Substitutions in an antibody Fv modeled against a cold shock-like protein

The target, a cold shock-like protein from 16SrX, had the sequence: MSEKETKHCTEKIKGVCRWFNKDKGFGFLQKLDSDSQDIFFHQTDIKCEGFRSLDEGEEVEFTLVQGEKGPQAIEIVRFTKQSIK

The starting antibody Fv had the sequences: VH: QVQLVQSGAEVKKPGSSVKVSCKAFGGDFDLFIISWVRQAPGQGLEWMGRIIPIPDRTNYAQKFQGRVTLIADKSTNTAYMELSSLRSEDTAVYYCAGGEPFYPYMGFKIWGQGTMVTVSS VL: DIQMTQSPSSLSASVGDRVTITCRASQGIDFNLAWYQQKPEKAPKSLIYAADHLASGVPSRFSGSGSGTDFTLTISSLQPEDFATYYCQQTHSKRLTFGGGTKVEIK

In silico complex, binder last:
Amino acid sequence: MSEKETKHCTEKIKGVCRWFNKDKGFGFLQKLDSDSQDIFFHQTDIKCEGFRSLDEGEEVEFTLVQGEKGPQAIEIVRFTKQSIK
Amino acid sequence: QVQLVQSGAEVKKPGSSVKVSCKAFGGDFDLFIISWVRQAPGQGLEWMGRIIPIPDRTNYAQKFQGRVTLIADKSTNTAYMELSSLRSEDTAVYYCAGGEPFYPYMGFKIWGQGTMVTVSS
Amino acid sequence: DIQMTQSPSSLSASVGDRVTITCRASQGIDFNLAWYQQKPEKAPKSLIYAADHLASGVPSRFSGSGSGTDFTLTISSLQPEDFATYYCQQTHSKRLTFGGGTKVEIK
């Protein structure tokens, strides 16, 4: 059980931004197709060249880690369907 | 230290509504997630729902969907739980409870003292 | 909704006994489990979160373990003040649920 706390999940998880506060620099992601509670993220964990922000409804991929205060999302990358098509 | 203080006991008739208040002291109410839990006499704990005051989001237990309304009043640092169409089986102690700001996975570290609601003819 | 099954529903033990209470989830909840202690006519009190993290001020005789669906609360040496009802709670889903409780009686 302690091994899970020292290792990052190797798979990227798909999610949707539920809420982001640009002034306070944090928000919550909902795992896609999941009834789990929302997952905290900080703006510094958004991987992008410009704005480190997300809009409600924006789809992302992220790494889920187990922090001291519970699960947290890191290495957040926007998932753009336009890039795929 | 954060403290949750609830309104006093209430006696209600079937078919009416009740509104229980939960005032927060000593913390940043805007960051607090407030849940409501009830306990009928001699029974276990039953989660009813929660509210996040900013951005004013709620989640309800399926059993209570449509009968319970959760409200947050940021100007008074007070959360409210309103339960409508009361029945005798709604007789219970109602608790508000909260956890660390925006970390809902940590459970409820802080509990109000409870409010007894009695529904009788 | 995720069903939480606690066992036993009640138990009697002597001061100094090792007490074990179990909690089973109807589906995987990772480590997202909390334990509460409730004494008669009092609000519940947080004991453990994230399956095995002791809440502040909780004596070290309390411990939690488990992951996935099977979880355990252990009191290593039961004390008179541990007479209470204990509840588990999954904190995994948006619709949180409690176990049915385990009443611990001290003889």
């Amino acid at each position: 059980m302690s091994e899970k706390e020292t290792k990052h999940c190797t798979e990227k998880i798909k999610g949707v931004c539920r809420w982001f506060n640009k002034d306070k620099g944090f928000g919550f992601l909902q795992k896609l197709d999941s009834d789990s509670q929302d997952i905290f993220f900080h703006q510094t964990d958004i991987k992008c060249e410009g704005f480190r922000s997300l809009d409600e409804g924006e789809e992302v991929e992220f790494t889920l880690v187990q922090g001291e205060k519970g699960p947290q999302a890191i290495e957040i990358v926007r998932f753009t369907k336009q890039s795929i098509k | 230290q954060v403290q949750l203080v609830q309104s006093g006991a209430e006696v209600k008739k079937p078919g009416s509504s009740v509104k229980v208040s939960c005032k927060a002291f000593g913390g940043d109410f805007d960051l607090f997630i407030i849940s409501w839990v009830r306990q009928a006499p001699g029974q276990g704990l039953e989660w009813m729902g929660r509210i996040i005051p900013i951005p004013d989001r709620t989640n309800y237990a399926q059993k209570f969907q449509g009968r319970v309304t959760l409200i947050a009043d940021k100007s008074t640092n007070t959360a409210y739980m309103e339960l409508s169409s009361l029945r005798s089986e709604d007789t219970a102690v109602y608790y508000c409870a909260g956890g660390e700001p925006f970390y809902p996975y940590m459970g409820f570290k802080i509990w109000g003292q409870g409010t007894m609601v009695t529904v009788s003819s | 909704d995720i069903q939480m099954t606690q066992s036993p529903s009640s138990l009697s033990a002597s001061v100094g006994d090792r007490v074990t209470i179990t909690c089973r989830a109807s589906q995987g909840i990772d480590f997202n489990l909390a334990w509460y202690q409730q004494k008669p006519e009092k609000a519940p009190k947080s004991l453990i979160y994230a399956a095995d993290h002791l809440a502040s001020g909780v004596p070290s005789r309390f411990s939690g373990s488990g992951s996935g669906t099977d979880f355990t609360l252990t009191i290593s040496s039961l004390q008179p003040e541990d007479f209470a009802t204990y509840y588990c709670q999954q904190t995994h889903s948006k619709r949180l649920t409690f176990g049915g409780g385990t009443k611990v009686e001290i003889k």

The site comprised target Arg18, Trp19, Phe26, Phe28 and Pro71 on β-strands, together with loop residues including Asp35 to Gln37, Glu56 and Lys69. The heavy chain covered the aromatic residues, and both chains met at target Gln37. All structures were modeled, and every effect on binding is a prediction, not a measurement.

Each mutant was compared with the template, the best design up to that point, and its substitutions were kept only where stated. Numbering runs sequentially along each chain, and residues without a heavy-chain or light-chain label belong to the target.

Heavy-chain Arg57→His with light-chain Phe31→Trp was predicted to leave binding essentially unchanged. The CDR-H2 arginine had formed a salt bridge with Glu56 and a hydrogen bond to the Arg18 backbone, whereas histidine only hydrogen-bonded to Arg18. In CDR-L1, tryptophan grazed Gln66, where phenylalanine had made no lasting contact. The salt bridge appeared dispensable, unless the substitutions offset each other.

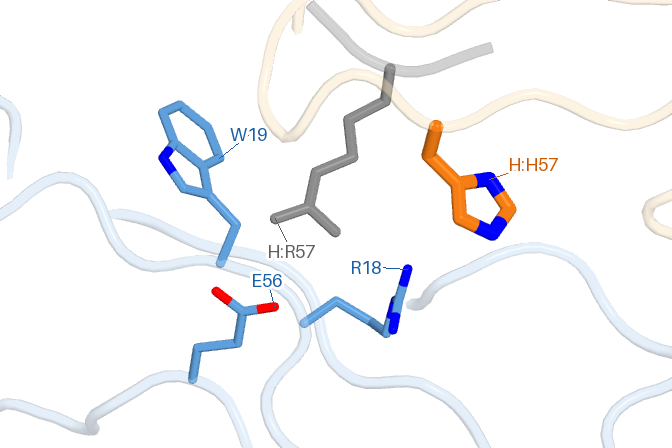
Heavy-chain Arg57→His beside Arg18, Trp19 and Glu56, with the old side chain in gray, the new one in orange and target residues in blue. In every panel, a dashed line is a polar contact in that particular model; only those that persist from model to model count as bonds in the text.

Heavy-chain Tyr103→Ser, in CDR-H3, was computed to be neutral. Tyrosine had rested against Lys69, and serine hydrogen-bonded to that residue's backbone instead. The polar contact may have compensated for the loss of the ring.

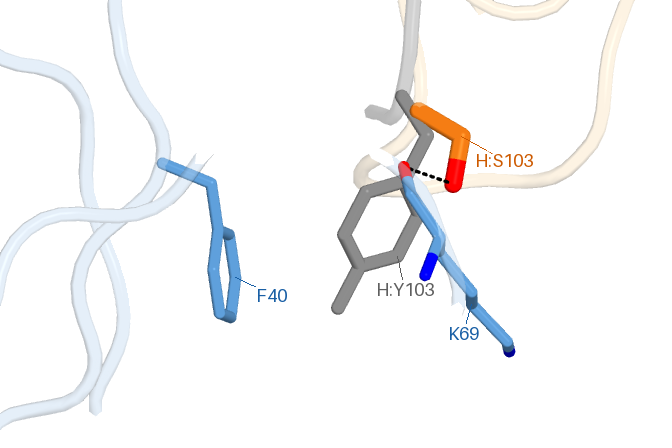
Heavy-chain Tyr103→Ser with Phe40 and Lys69.

Little change in binding was predicted for light-chain Ser93→Asn. This CDR-L3 serine had only brushed Asp35, Ser36 and Gln37. The larger asparagine packed against Asp35, but light-chain His92 lost its contact with Ser36, suggesting an even exchange.

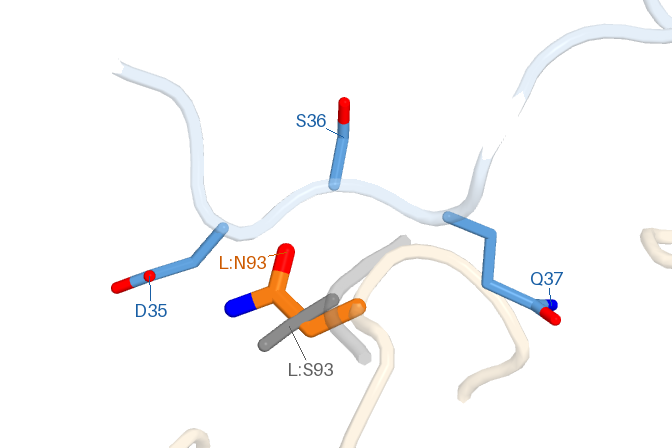
Light-chain Ser93→Asn with Asp35, Ser36 and Gln37.

Heavy-chain Tyr105→Gly was predicted to diminish binding sharply. The CDR-H3 tyrosine had lain against Gln37 and Pro71 and hydrogen-bonded to the Gln37 backbone. The mutant could not be placed reliably on the target, so its contacts were unknown. Removing the side chain and loosening the loop could both have contributed.

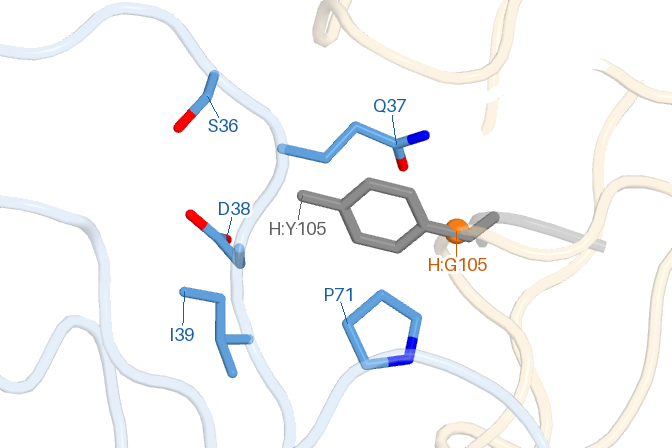
Heavy-chain Tyr105→Gly with Ser36 to Ile39 and Pro71.

Heavy-chain Pro55→Met, in CDR-H2, was predicted to boost binding. Proline had contacted Trp19, while methionine reached both Trp19 and Phe28. The adjacent heavy-chain Ile54 also settled against Trp19 and Lys24, and its backbone hydrogen-bonded to Trp19. A longer, flexible, nonpolar side chain probably covered the exposed rings better, and removing proline may have let the loop adjust. This mutant became the template.

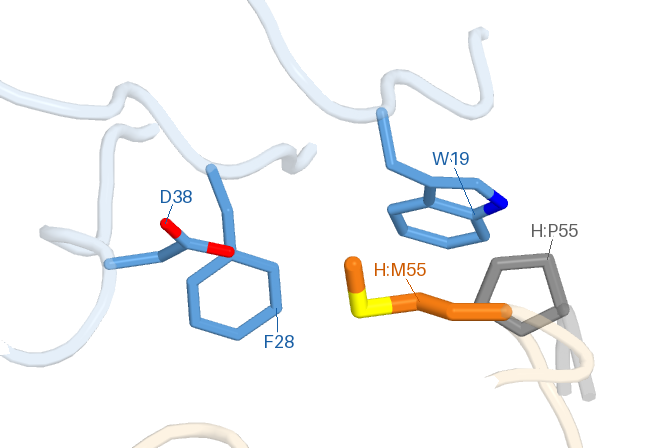
Heavy-chain Pro55→Met with Trp19, Phe28 and Asp38.

Light-chain Asn32→Lys was computed to be unfavorable. The CDR-L1 asparagine had no persistent partner, and lysine brought a positive charge close to target Lys31. Heavy-chain Tyr105 also lost its packing and hydrogen bond with Gln37, although heavy-chain Ile54 gained contact with Phe26. Repulsion and the disturbance at Gln37 were both plausible causes.

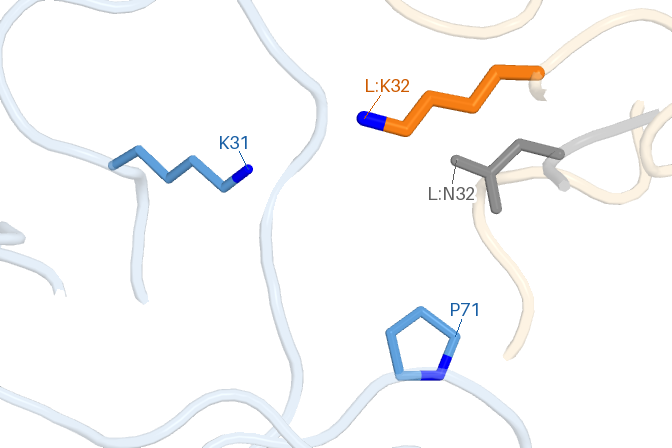
Light-chain Asn32→Lys with target Lys31 and Pro71.

Together, heavy-chain Pro53→Ile and Tyr105→Thr were computed to be favorable. Neither residue at the CDR-H2 position held a contact with the target. Threonine still packed against Gln37 but lacked tyrosine's hydrogen bond and its reach to Pro71. Heavy-chain Ile54 gained Phe26, and a backbone hydrogen bond to Gln37 was lost at heavy-chain Pro104 and gained at light-chain Ser93. The benefit may have come from loop rearrangement and could not be assigned to either substitution. Both entered the template.

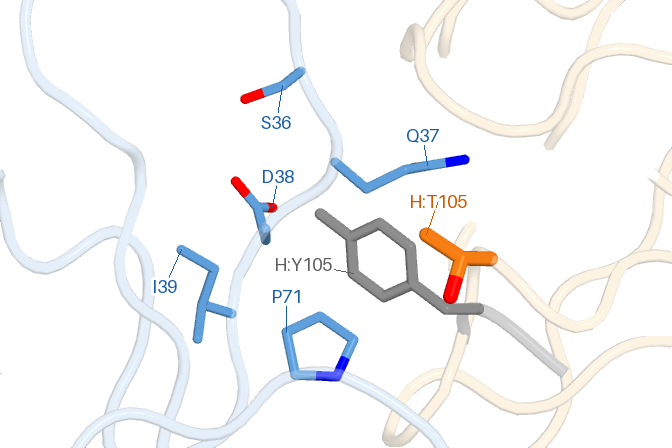
Heavy-chain Tyr105→Thr with Ser36 to Ile39 and Pro71.

The CDR-H3 pair of heavy-chain Pro101→Phe and Tyr103→Ser was predicted to diminish binding. Phenylalanine extended proline's contact with Phe28 to Trp19 and Phe26, and serine stayed against Lys69 while hydrogen-bonding to its backbone. Heavy-chain Pro104 regained its bond to Gln37, and light-chain Lys94 left Ser36. These contacts did not readily explain the decline. Because the serine had been neutral on an earlier template, crowding by the new ring was one possibility.

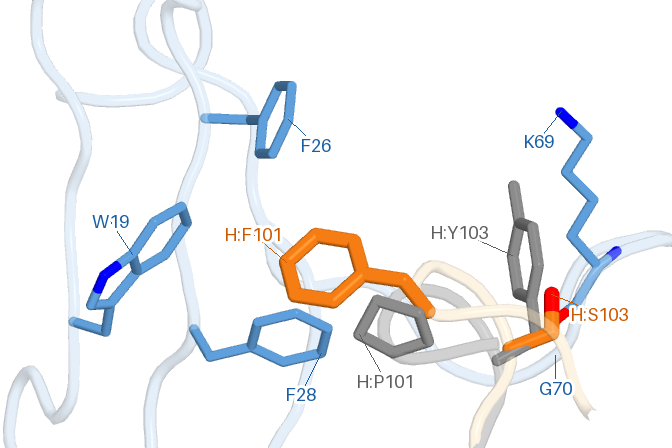
Heavy-chain Pro101→Phe and Tyr103→Ser with Trp19, Phe26, Phe28, Lys69 and Gly70.

Heavy-chain Arg57→Gly with Pro101→Leu made no appreciable difference to predicted binding. Glycine gave up the Glu56 salt bridge and the hydrogen bond to the Arg18 backbone, but also removed a positive charge from beside Arg18. Leucine contacted Phe26 as well as Phe28. As with histidine earlier, the arginine seemed replaceable, perhaps because its attraction to Glu56 was partly canceled by repulsion.

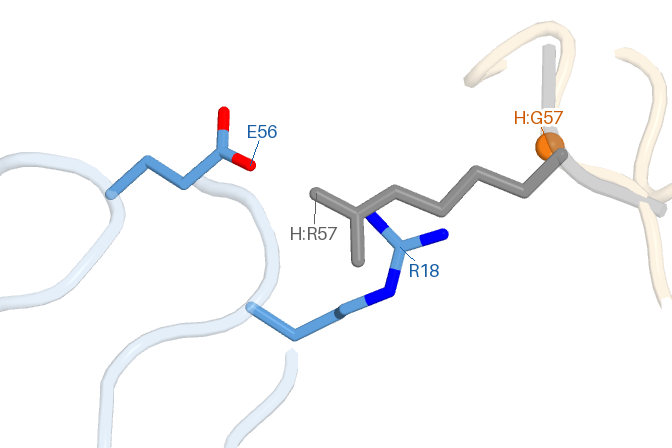
Heavy-chain Arg57→Gly with Arg18 and Glu56.

Heavy-chain Thr105→Leu was computed to be strongly unfavorable. Leucine kept the contact with Gln37 and added Pro71, yet heavy-chain Ile54 parted from Phe26, heavy-chain Pro104 from Gln37 and light-chain Lys94 from Ser36. Size alone was an unlikely cause, since the larger tyrosine had been accommodated. Tyrosine and threonine both carry a hydroxyl that leucine and glycine lack, so some polarity may have suited this position, although threonine showed no hydrogen bond to the target.

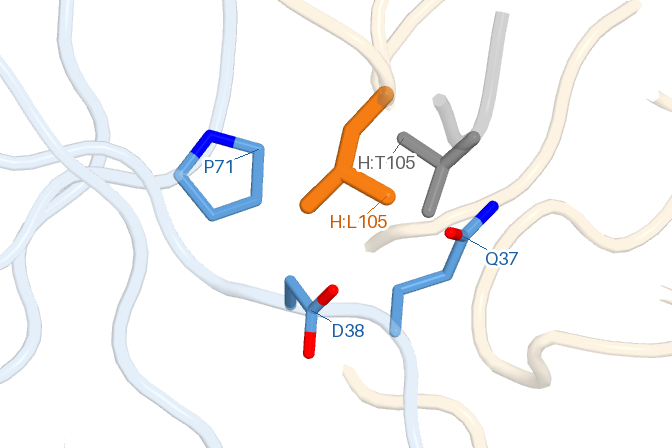
Heavy-chain Thr105→Leu with Gln37, Asp38 and Pro71.

Combining heavy-chain Arg50→Trp with light-chain Lys94→Ile was predicted to diminish binding greatly. The CDR-H2 arginine had hydrogen-bonded to Gln37. The CDR-L3 lysine had formed a salt bridge with Asp38, hydrogen-bonded to Gln30, touched Ser36 and paired backbones with Asp35. No trustworthy model of the mutant complex emerged. Hydrophobic side chains probably suited this polar region poorly, though their separate effects were unresolved.

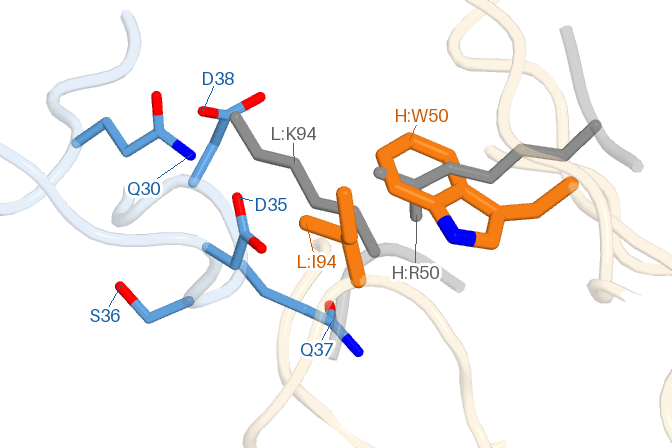
Light-chain Lys94→Ile and heavy-chain Arg50→Trp with Gln30 and Asp35 to Asp38.

Heavy-chain Ile52→Lys with Pro101→Val was predicted to boost binding. The CDR-H2 isoleucine had not engaged the target, whereas lysine formed a salt bridge with Asp38. Valine preserved proline's packing against Phe28. Heavy-chain Tyr103 gained Pro71, and the charge of heavy-chain Arg57 no longer lay close to Arg18, while light-chain Lys94 lost Ser36. The new charge pair was a plausible contributor, but it was not tested alone. Both substitutions were carried into the template.

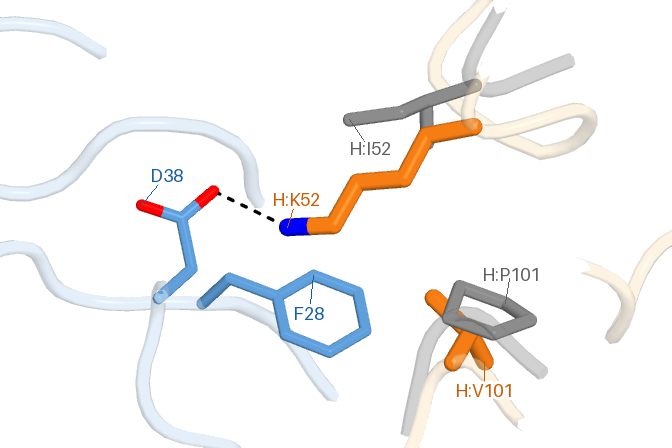
Heavy-chain Pro101→Val and Ile52→Lys with Phe28 and Asp38.

An unfavorable effect was computed for heavy-chain Tyr103→Ser with light-chain Phe31→Asn. In this template the tyrosine spanned Lys69, Gly70 and Pro71, and the phenylalanine lay against Lys4 and Gln66. Serine retained only Lys69, and asparagine made no stable contact. Heavy-chain Phe102 gained Lys69, while light-chain His92 lost Ser36. Both rings now covered more of the target than at the start, which could explain why serine had been tolerated then but this pair was not.

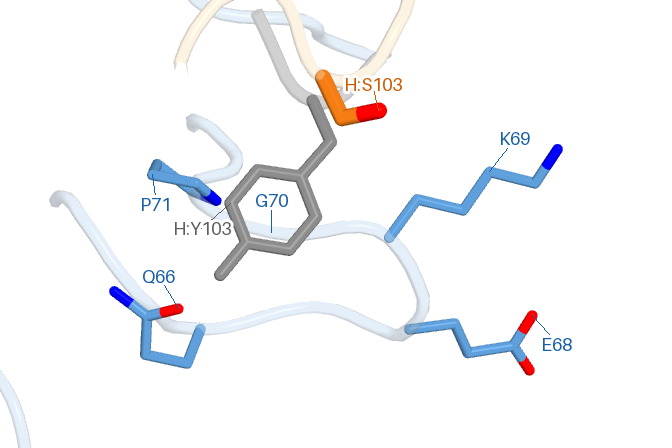
Heavy-chain Tyr103→Ser with Gln66 and Glu68 to Pro71.

Light-chain Asp52→Leu with His92→Leu was predicted to diminish binding markedly. The CDR-L2 position stayed clear of the target, and the CDR-L3 leucine kept histidine's contact with Ser36 and its backbone hydrogen bond with Gln37. The losses lay in CDR-H3, where heavy-chain Phe102 left Phe28 and heavy-chain Tyr103 left Gly70 and Pro71. The effect was therefore probably indirect, by a route the contacts did not reveal.

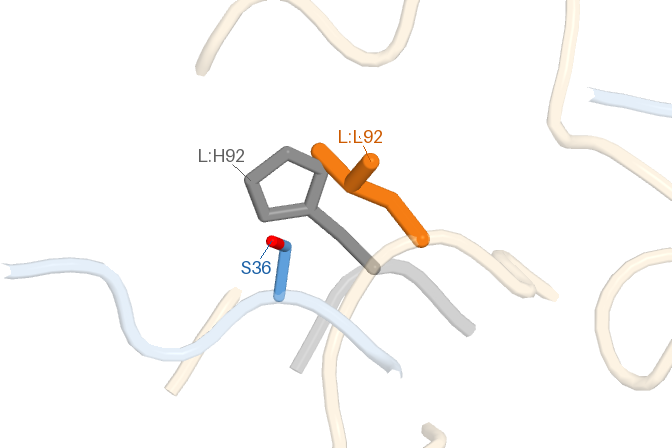
Light-chain His92→Leu with Ser36.

Heavy-chain Arg50→Thr with light-chain Lys94→Gln was computed to have little net effect. Threonine lost arginine's hydrogen bond to Gln37, but heavy-chain Lys52 supplied one. Glutamine kept the contacts with Asp35, replaced the Asp38 salt bridge with a hydrogen bond, and gave up Gln30 while engaging the Ser36 backbone. It also removed a positive charge near Arg18. Heavy-chain Tyr103 lost Pro71, and light-chain Thr91 lost its bond to Gln37. Set against the tryptophan and isoleucine pair, this suggested that polarity or fit mattered more here than charge.

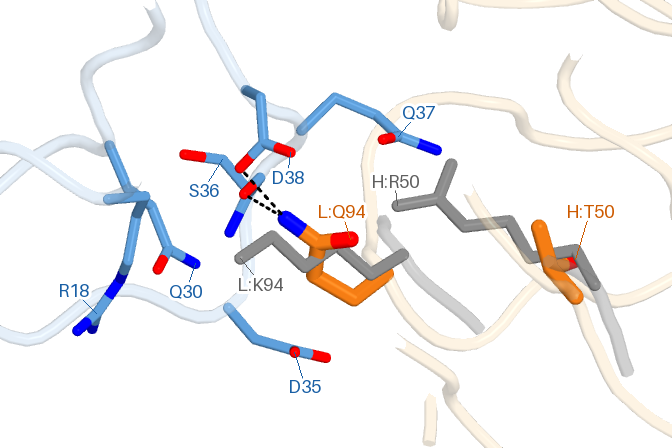
Light-chain Lys94→Gln and heavy-chain Arg50→Thr with Arg18, Gln30 and Asp35 to Asp38.

Diminished binding was predicted for heavy-chain Phe102→Val with light-chain Phe31→Glu. The CDR-H3 phenylalanine had packed against Phe26, Phe28 and Phe40, of which valine reached only Phe40. Glutamate lost the CDR-L1 ring's contacts with Lys4 and Gln66. Reduced aromatic packing at either position could have accounted for the result.

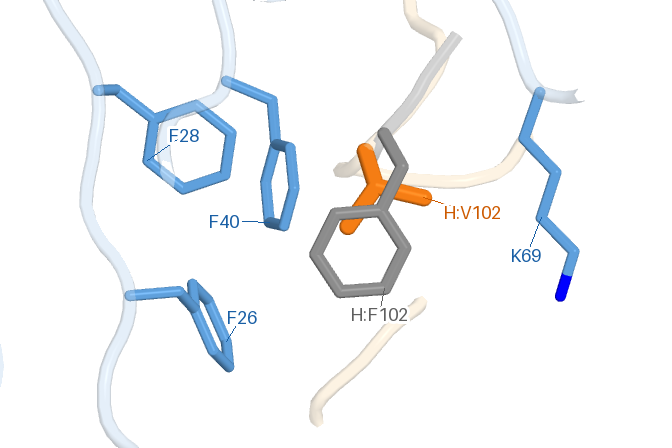
Heavy-chain Phe102→Val with Phe26, Phe28, Phe40 and Lys69.

Heavy-chain Asp30→Ser with light-chain Ser93→Gly was computed to be highly unfavorable. The CDR-H1 aspartate had only skimmed Lys24, and its replacement made no steady contact. Light-chain Ser93 had hydrogen-bonded to Asp35 and, through its backbone, to Gln37, whereas glycine merely grazed Ser36. Heavy-chain Arg50 and Thr105 also lost Gln37, and heavy-chain Tyr103 lost Pro71, although light-chain Lys94 gained a salt bridge with Asp35. Since asparagine had been tolerated earlier, glycine's flexibility may have unsettled CDR-L3, but a role for the heavy-chain substitution was not excluded.

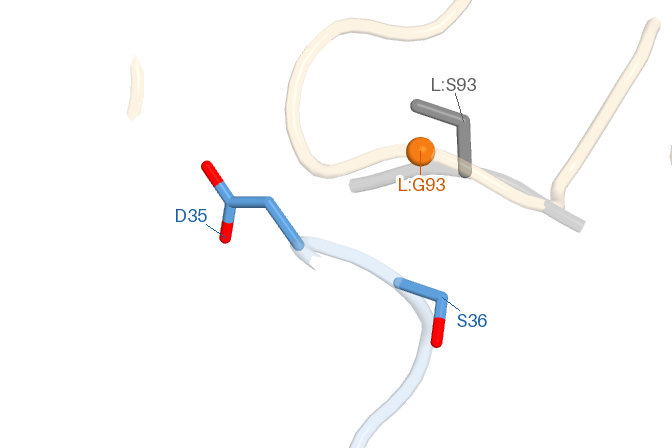
Light-chain Ser93→Gly with Asp35 and Ser36.

The best design carried heavy-chain Ile52→Lys, Pro53→Ile, Pro55→Met, Pro101→Val and Tyr105→Thr, with the light chain unaltered. It was predicted to bind far better than the starting Fv, and its interface was modeled with confidence.

Its sequences were: VH: QVQLVQSGAEVKKPGSSVKVSCKAFGGDFDLFIISWVRQAPGQGLEWMGRIKIIMDRTNYAQKFQGRVTLIADKSTNTAYMELSSLRSEDTAVYYCAGGEVFYPTMGFKIWGQGTMVTVSS VL: DIQMTQSPSSLSASVGDRVTITCRASQGIDFNLAWYQQKPEKAPKSLIYAADHLASGVPSRFSGSGSGTDFTLTISSLQPEDFATYYCQQTHSKRLTFGGGTKVEIK

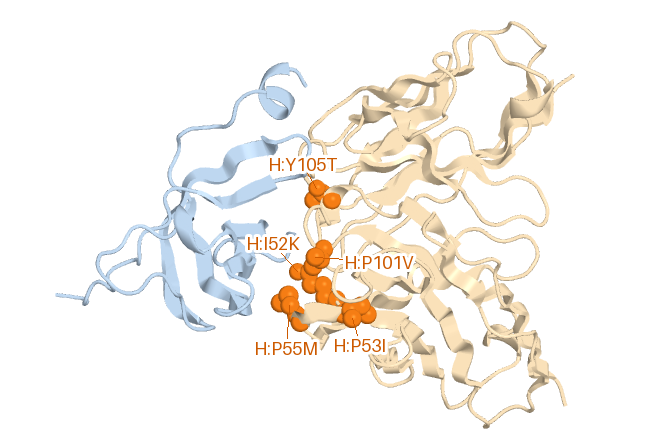
The final complex, with the target in pale blue, the Fv in pale orange and side chains that differ from the start as orange spheres.

Overall, the predictions favored nonpolar cover for Trp19, Phe26, Phe28 and Phe40, supplied by heavy-chain Ile54, Met55, Val101 and Phe102. Of the gains, only that from methionine was isolated. Paired substitutions also supported keeping rings at heavy-chain Tyr103, over Lys69 to Pro71, and light-chain Phe31, against Lys4 and Gln66. The loop from Asp35 to Asp38 was best served by polar partners: backbone hydrogen bonds from light-chain Thr91 to Lys94, heavy-chain Lys52 opposite Asp38, and heavy-chain Thr105 beside Gln37. Heavy-chain Arg57 appeared replaceable, as did heavy-chain Arg50 and light-chain Lys94 when both remained polar.

The predictions argued against glycine or leucine in place of heavy-chain Thr105, and against a positive charge near target Lys31. With less certainty, because these were tested in pairs, they disfavored hydrophobic replacements around the Asp35 to Asp38 loop, glycine in place of light-chain Ser93, and phenylalanine in place of heavy-chain Val101.